# Side-chain replacements in a minibinder against a pterin pyrophosphokinase

The target was 2-amino-4-hydroxy-6-hydroxymethyldihydropteridine pyrophosphokinase from a Deltaproteobacteria bacterium, and the binder was a helical protein of 78 residues.

Target sequence: MVHEVVIGLGSNIRPETHLELAVKELESRFSVSRRSSWSRTEPVGITDQPDFFNGAVLLKTNLEQNALKRMLREIEDQMGRDRSLPKSGPRVIDLDILIWNREVVDEDYYERDFLRKGVAEILPDFEAN

Starting binder sequence: MRVKELRGVSKEAVAYAYAGFIQLARERGESYEEARRRLERMVEEDPERALEEAFEELAETENGEWPRRQLERIRRRR

Backbone model:
């Protein structure tokens, strides 16, 4: 079964570099058909850190959702993500499943304008509700 | 490596500096493990100097504005 998946990407540590590396890694493992532009956003929670850059990619995979989550975590680890830090703090890369087969699976989509912007760029006909 | 607040710079800013230092080293050809271990030795020998060096390198990049402000905080402390 082939799944259509939107992956959200975020970084605030040399973000242009890390976002491009993450896209290349995803392209090496999956059929990536679209990618959004990057949006700059101010940090929420812990404000003593640089702005984030965020975006999205559209890919297809025959992995099930949990297996994809594990592979995304492996990519984050390979890129040097330090998981001992607070989740709201600085990070090299975030890779999250936002949309699974046209269904929103990350509730942050509803909370964050930049996530909706990235999705609209790669799925312009998408309606969550 | 344990990240802590240092010389008036928050632990989040220290974490940023360490991660950024490692990434710059990787861009120059070091593996993640090589860069991490080199940084660990720098921090063990002189944690304040290691932090300063990390921010000095990051301040010279396209993303250098915020690192420069952290560097100024460190230098103001002595």
């Amino acid at each position: 079964m082939v799944h259509e998946v939107v992956i959200g990407l975020g970084s605030n540590i040399r973000p242009e570099t890390h976002l491009e590396l993450a896209v290349k890694e995803l392209e090496s493992r999956f059929s990536v058909s679209r990618r959004s532009s990057w949006s700059r956003t101010e940090p929420v929670g812990i404000t003593d850190q640089p702005d984030f850059f965020n975006g999205a990619v559209l890919l297809k995979t025959n992995l099930e959702q949990n297996a994809l989550k594990r592979m995304l975590r492996e990519i984050e680890d390979q890129m040097g993500r330090d998981r001992s830090l607070p989740k709201s703090g600085p990070r090299v890369i975030d890779l999250d499943i936002l949309i699974w087969n046209r269904e929103v699976v990350d509730e942050d989509y509803y909370e964050r304008d930049f996530l909706r912007k990235g999705v609209a760029e790669i799925l312009p006909d998408f309606e969550a509700n | 490596m344990r990240v802590k607040e240092l010389r008036g710079v928050s632990k989040e800013a220290v974490a940023y500096a360490y991660a950024g230092f490692i990434q710059l080293a990787r861009e120059r050809g070091e593996s993640y493990e090589e860069a991490r271990r080199r940084l660990e030795r720098m921090v063990e020998e002189d944690p304040e100097r290691a932090l300063e060096e990390a921010f000095e390198e990051l301040a010279e990049t396209e993303n250098g504005e915020w690192p420069r402000r952290q560097l100024e905080r460190i230098r103001r402390r002595r």

The site on the target consisted largely of loops. These presented nonpolar side chains (Ile13, Ile46, Pro50, Leu85 and Pro90) among charged ones (Arg14, Asp48 and Asp82), while helices contributed Glu16, His18, Gln78 and Met79. The binder laid its first helix across this surface, supported by its other helices and loops.

All structures and binding outcomes described here were computed predictions, and none was measured experimentally. Each mutant carried a single replacement and was compared with the reference, the best design up to that point.

## Glycine 20 to serine

The modelled interface deteriorated when glycine 20, in the binder's first helix, was changed to serine. Gly20 had only grazed the target's Ile13, and the mutant could not be placed on the target with confidence. There may have been too little room for a side chain, although so uncertain a model could not establish this. Glycine was retained.

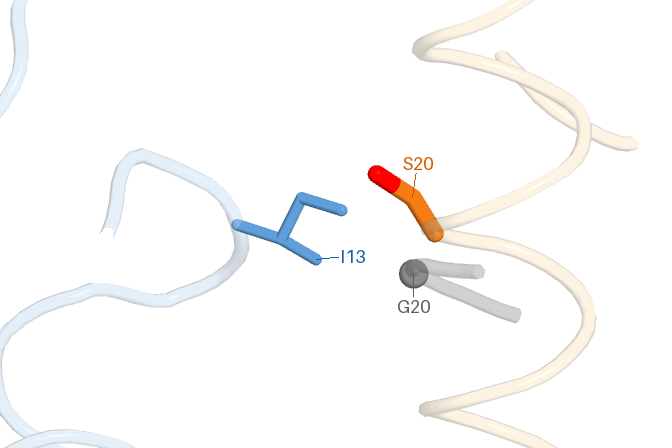
Glycine 20 to serine beside Ile13, with the old residue in gray, the new side chain in orange and the target in blue. Throughout, dashed lines are the polar contacts of just the one model drawn; the text counts only contacts that most of the models share.

## Glutamine 70 to alanine

Replacing glutamine 70 with alanine was predicted to be strongly beneficial. From the fourth helix, Gln70 had made marginal contact with the target's Asp48, whereas alanine made no lasting contact. The gains appeared elsewhere: the binder's Ser10 packed against Asp48 and added a backbone hydrogen bond to it, and Trp66 formed a hydrogen bond to the backbone of the target's Gln49. Removing a long polar side chain may have let these residues settle against the loop. This mutant became the reference.

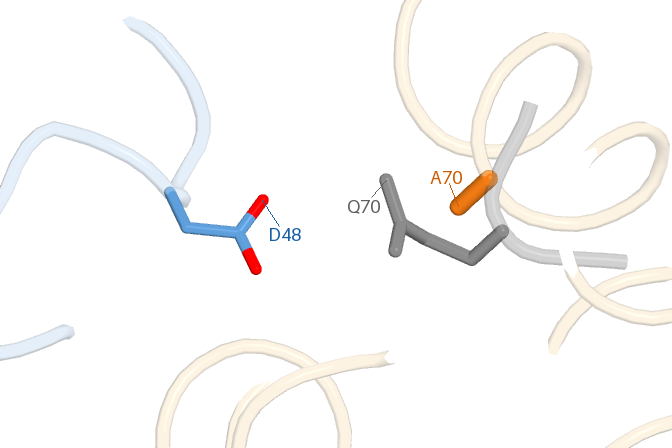
Glutamine 70 to alanine, shown with the target's Asp48.

## Leucine 6 to isoleucine

The exchange of leucine 6 for isoleucine was neutral in the prediction. Neither isomer, in the binder's opening loop, engaged the target consistently. Hydrogen bonds from the backbone of Ser10 to the target's Asp48 and from Gln23 to the target's His18 disappeared without evident cost. Leucine stayed.

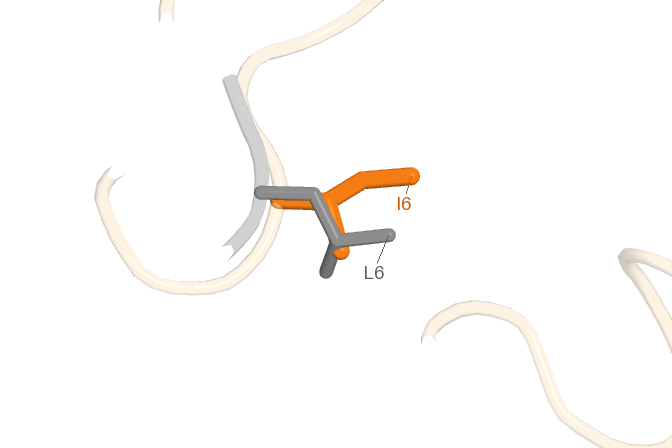
Leucine 6 to isoleucine, with no target residue near enough to be drawn.

## Alanine 15 to isoleucine

With alanine 15 changed to isoleucine, the design came out behind in the prediction. Ala15, in the first helix, had rested against the target's Leu85, and isoleucine reached Pro90 as well. The wider contact did not explain the loss. Possibly the β-branched side chain fitted awkwardly here, or supported the helix less well than alanine, which was kept.

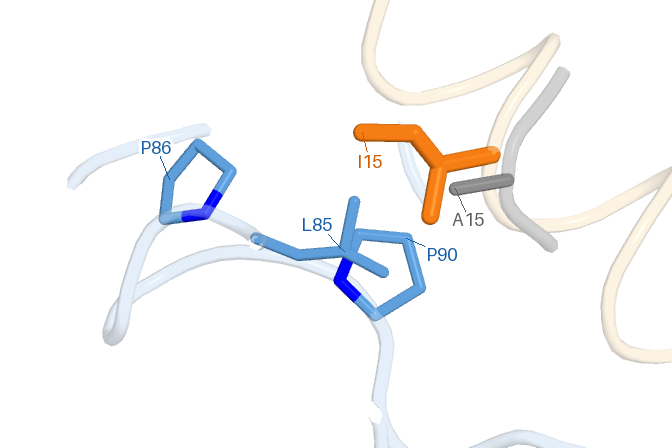
Alanine 15 to isoleucine among the target's Leu85, Pro86 and Pro90.

## Lysine 11 to leucine

Changing lysine 11 to leucine was predicted to be harmless, but no more than that. Near the start of the first helix, leucine packed against the target's Pro86, which lysine had merely brushed, while the binder's Gln23 lost its hydrogen bond to His18. A little nonpolar contact at this edge of the site apparently counted for little, and the reference was unchanged.

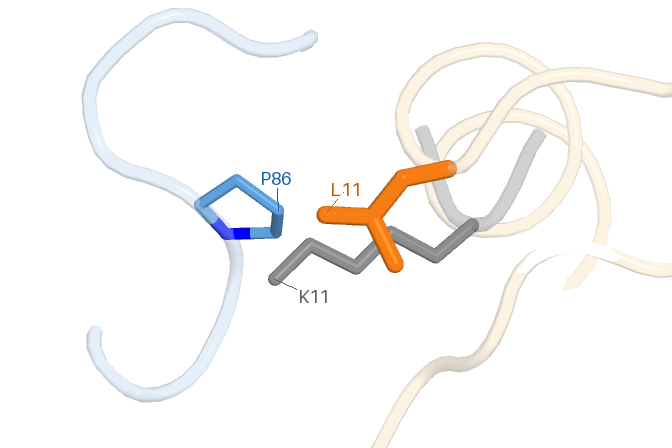
Lysine 11 to leucine next to the target's Pro86.

## Glutamate 12 to alanine

The replacement of glutamate 12 by alanine improved the modelled interface. Glu12, also in the first helix, had lain against the target's Ile46 and Pro90. Alanine only skimmed these residues and Asp48, and the hydrogen bond between the binder's Gln23 and the target's His18 was lost. The likely benefit was the removal of a carboxylate from nonpolar surroundings close to another acid, Asp48. Ala12 was carried forward.

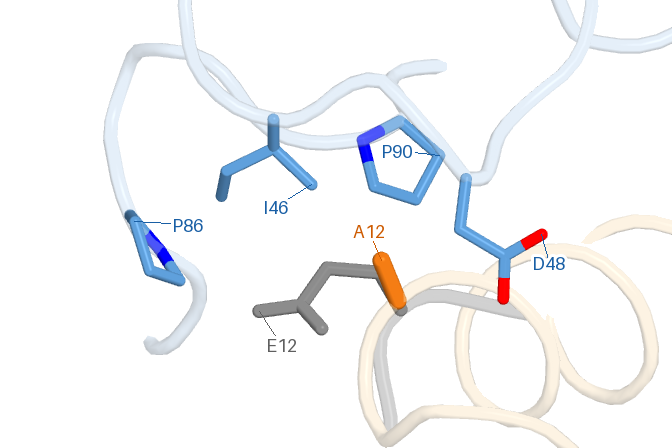
Glutamate 12 to alanine, with the target's Ile46, Asp48, Pro86 and Pro90.

## Glutamine 23 to serine

Serine in place of glutamine 23 was predicted to be helpful. In the reference, this first-helix glutamine had packed against the target's His18 and Val92 and hydrogen-bonded to the backbone of Met79. Serine instead bonded to the target's Arg14 through both its hydroxyl and its backbone, suggesting that the shorter residue gave the guanidinium group a better place to rest.

The surroundings shifted too. The binder's Ala19 packed against Ile13, while its Glu62 gave up a salt bridge with Arg14 and approached the like-charged Glu16 of the target. Despite that less favorable pairing, the mutant became the reference.

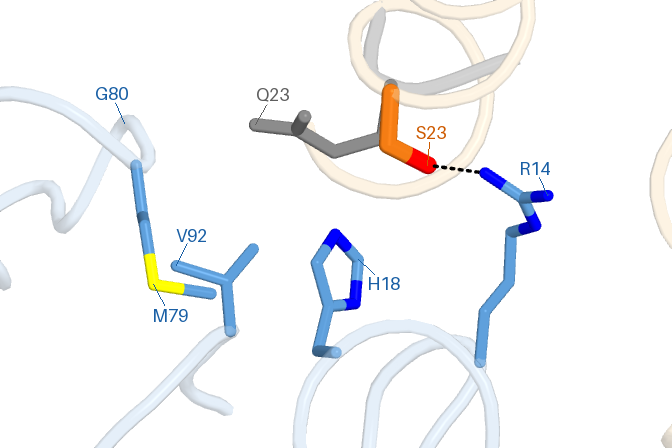
Glutamine 23 to serine, surrounded by the target's Arg14, His18, Met79, Gly80 and Val92.

## Serine 10 to arginine

When serine 10 was replaced by arginine, the modelled interface deteriorated sharply. Ser10, in the loop before the first helix, had nestled against the target's Asp48 and hydrogen-bonded to it through both side chain and backbone. Arginine kept only a glancing contact and formed no salt bridge. Opposite charge was evidently a poor substitute for the close fit of serine, which remained.

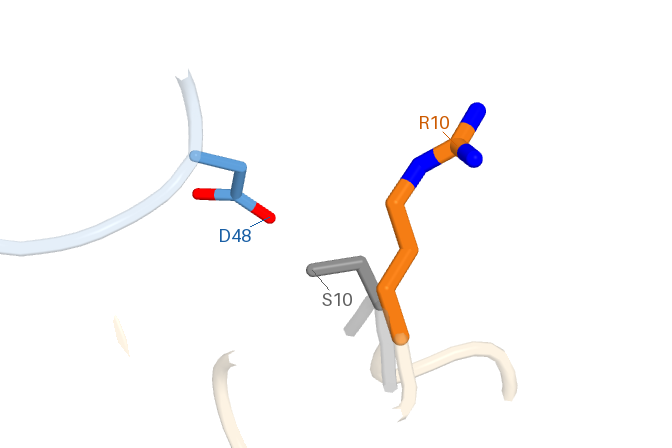
Serine 10 to arginine, shown with the target's Asp48.

## Glycine 20 to methionine

Glycine 20 to methionine was predicted to be strongly deleterious. The glycine now lay just within reach of the target's Ile13 and Arg14, and the mutant gave no reliable bound arrangement. Since both a small polar and a long nonpolar side chain had this effect, the helix probably needed the space that glycine left free. The replacement was discarded.

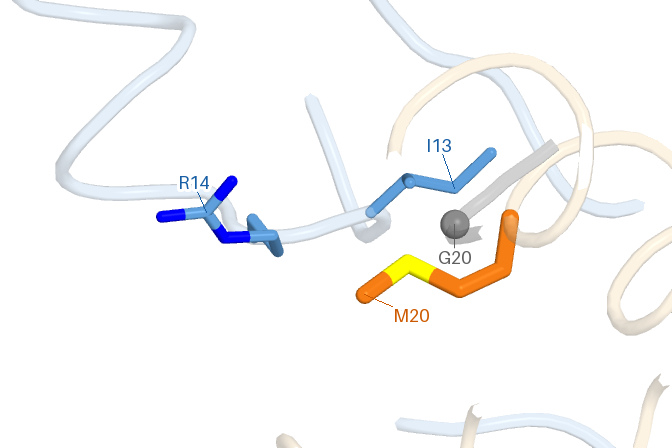
Glycine 20 to methionine near the target's Ile13 and Arg14.

## Valine 9 to asparagine

The mutant with valine 9 changed to asparagine came out level with the reference in the prediction. This loop valine had been in faint contact with the target's Asp48, and asparagine found no stable partner. Unlike neighboring Ser10, the position seemed to contribute little, and valine was left in place.

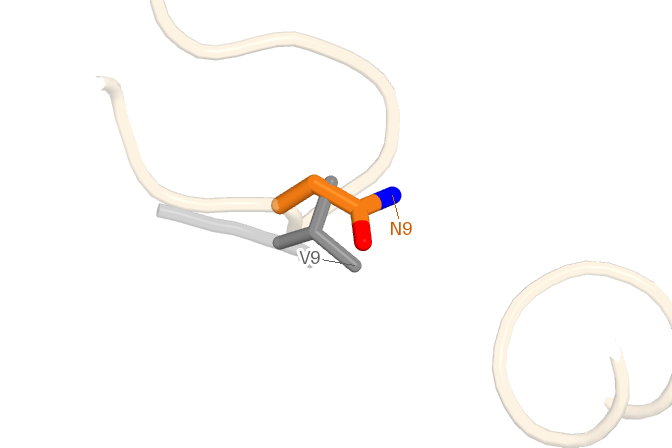
Valine 9 to asparagine, with no target residue close enough to appear.

## Tyrosine 16 to valine

Replacing tyrosine 16 with valine was predicted to be neutral. From the first helix, the tyrosine had spanned the target's Ile13, Pro50 and Pro90, whereas valine packed only against the prolines. The binder's Ala12 gained packing against Pro90, and its Arg26 lost a hydrogen bond to the backbone of Met79. A smaller nonpolar group thus seemed sufficient, but with no advantage to it, tyrosine was kept.

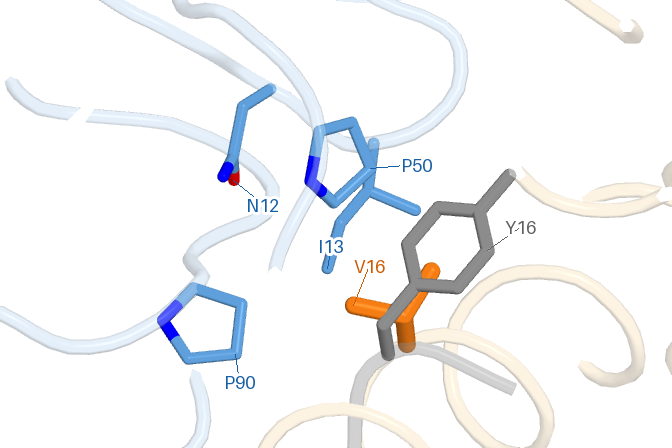
Tyrosine 16 to valine, with the target's Asn12, Ile13, Pro50 and Pro90.

## Alanine 19 to leucine

The design came out ahead in the prediction after alanine 19 was changed to leucine. Ala19 had packed against the target's Ile13, and leucine extended from the first helix to Leu85 as well, plausibly filling a nonpolar gap between the two loops.

The binder's amino terminus also joined the interface: the backbone of Met1 hydrogen-bonded to the target's Asp82 and Ser84, and Val3 packed against Leu85. In exchange, the binder's Ala15 lost contact with Leu85, and its Asn63 with Pro15. The mutant was adopted as the reference.

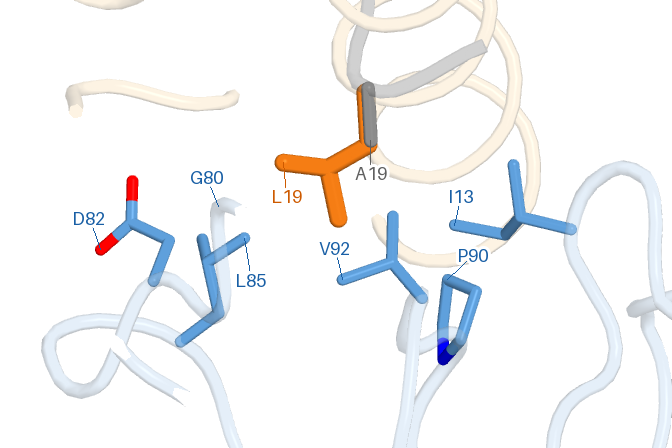
Alanine 19 to leucine amid the target's Ile13, Gly80, Asp82, Leu85, Pro90 and Val92.

## Arginine 73 to glutamate

Changing arginine 73 to glutamate left the modelled interface about as good as before. The salt bridge from this fourth-helix position to the target's Asp48 vanished, and glutamate made no persistent contact, while the binder's Asn63 gained packing against Arg14 and Pro15. The ion pair may have been worth little because it was exposed to water. Arginine stayed.

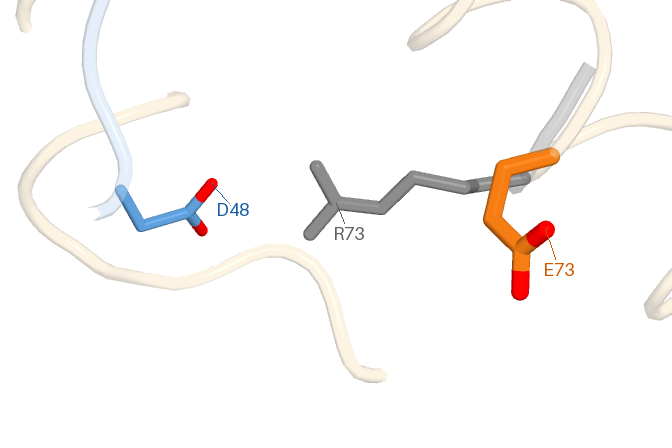
Arginine 73 to glutamate, shown with the target's Asp48.

## Tryptophan 66 to histidine

Histidine in place of tryptophan 66 was predicted to be harmful. Trp66, in the fourth helix, had lain across the target's Asp48, Gln49 and Pro50. Histidine touched the same residues and added a hydrogen bond to Asp48. The binder's Thr61 and Glu62 also gained contacts around Arg14 and Thr17, but hydrogen bonds from Met1 to Asp82 and from Asn63 to Glu16 were lost. The smaller, more polar ring probably covered the loop less well, and tryptophan was retained.

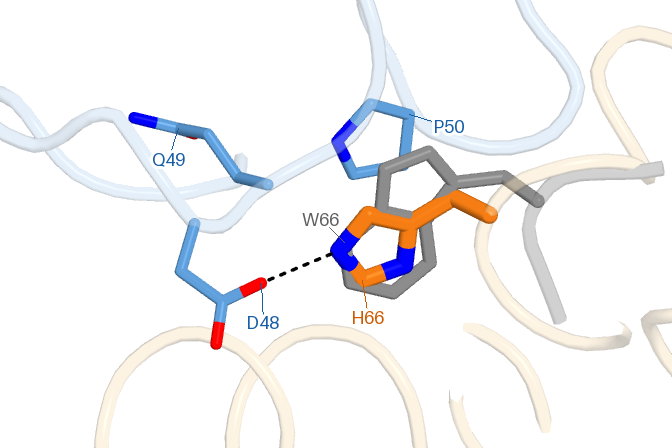
Tryptophan 66 to histidine against the target's Asp48, Gln49 and Pro50.

## Tryptophan 66 to methionine

The replacement of tryptophan 66 by methionine was predicted to be deleterious. Methionine still packed against the target's Gln49 and Pro50, but no longer against Asp48. The binder also lost the Arg73 salt bridge and the hydrogen bond from Met1 to Asp82. Together with the histidine mutant, this suggested that the broad, flat indole mattered more than aromatic or nonpolar character alone. The reference stood.

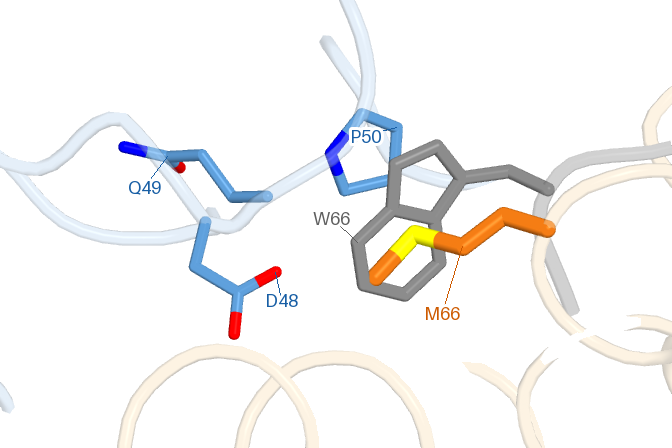
Tryptophan 66 to methionine beside the target's Asp48, Gln49 and Pro50.

## Arginine 73 to valine

Arginine 73 to valine was neutral in the prediction. Valine made no regular contact with the target, so the salt bridge to Asp48 was again removed without apparent penalty. With an acidic and a nonpolar residue both tolerated, that bridge appeared dispensable, though neither displaced arginine.

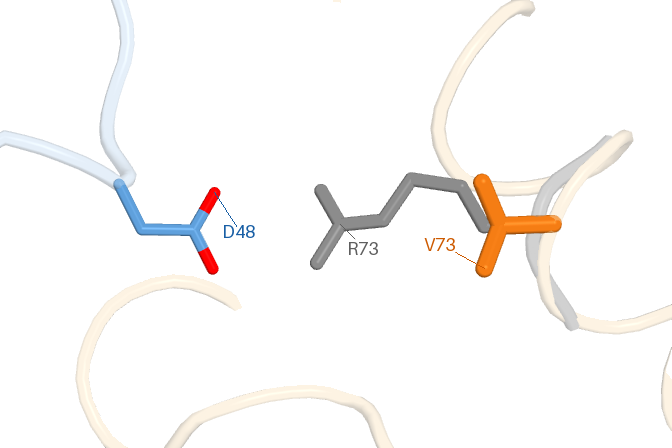
Arginine 73 to valine, with the target's Asp48.

## The resulting design and what the target favored

The best design combined glutamine 70 to alanine, glutamate 12 to alanine, glutamine 23 to serine and alanine 19 to leucine. It came out far ahead of the starting binder in the prediction, and its interface was modelled with confidence.

Final binder sequence: MRVKELRGVSKAAVAYAYLGFISLARERGESYEEARRRLERMVEEDPERALEEAFEELAETENGEWPRRALERIRRRR

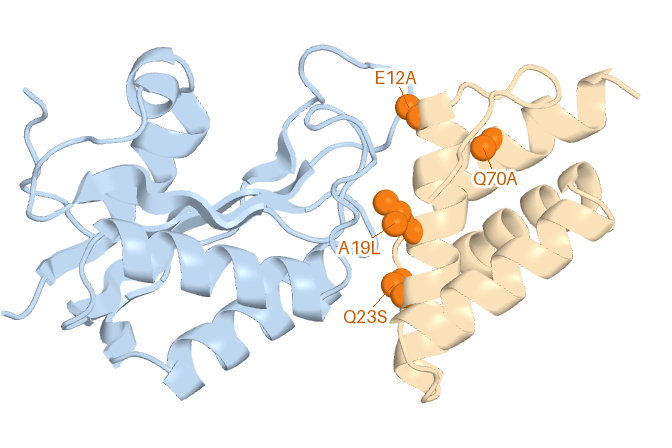
The final complex, with the target in pale blue, the binder in pale orange and the side chains that differ from the start as orange spheres.

The predictions favored a first helix that lay close to the target's loops, with glycine at binder position 20, alanine at 12 and 15, and leucine at 19 to span the target's Ile13 and Leu85. Position 16 accepted either tyrosine or valine against the target's prolines.

At the charged residues, the predictions favored short hydrogen-bonding side chains: Ser10 for the target's Asp48 and Ser23 for its Arg14. The loop from Asp48 to Pro50 was best covered by the binder's Trp66, with alanine nearby at 70. The binder's Leu24, Glu27 and Leu58 also met Arg14, and its Arg26 bonded to the backbone of Gln78 and Met79, but these positions were not varied.

The predictions argued against a side chain at binder position 20, β-branched bulk at 15, arginine at 10, a carboxylate at 12, long amides at 23 and 70, and smaller substitutes for Trp66. They were indifferent to the replacements tried at 6, 9, 11 and 73, including those that removed a salt bridge.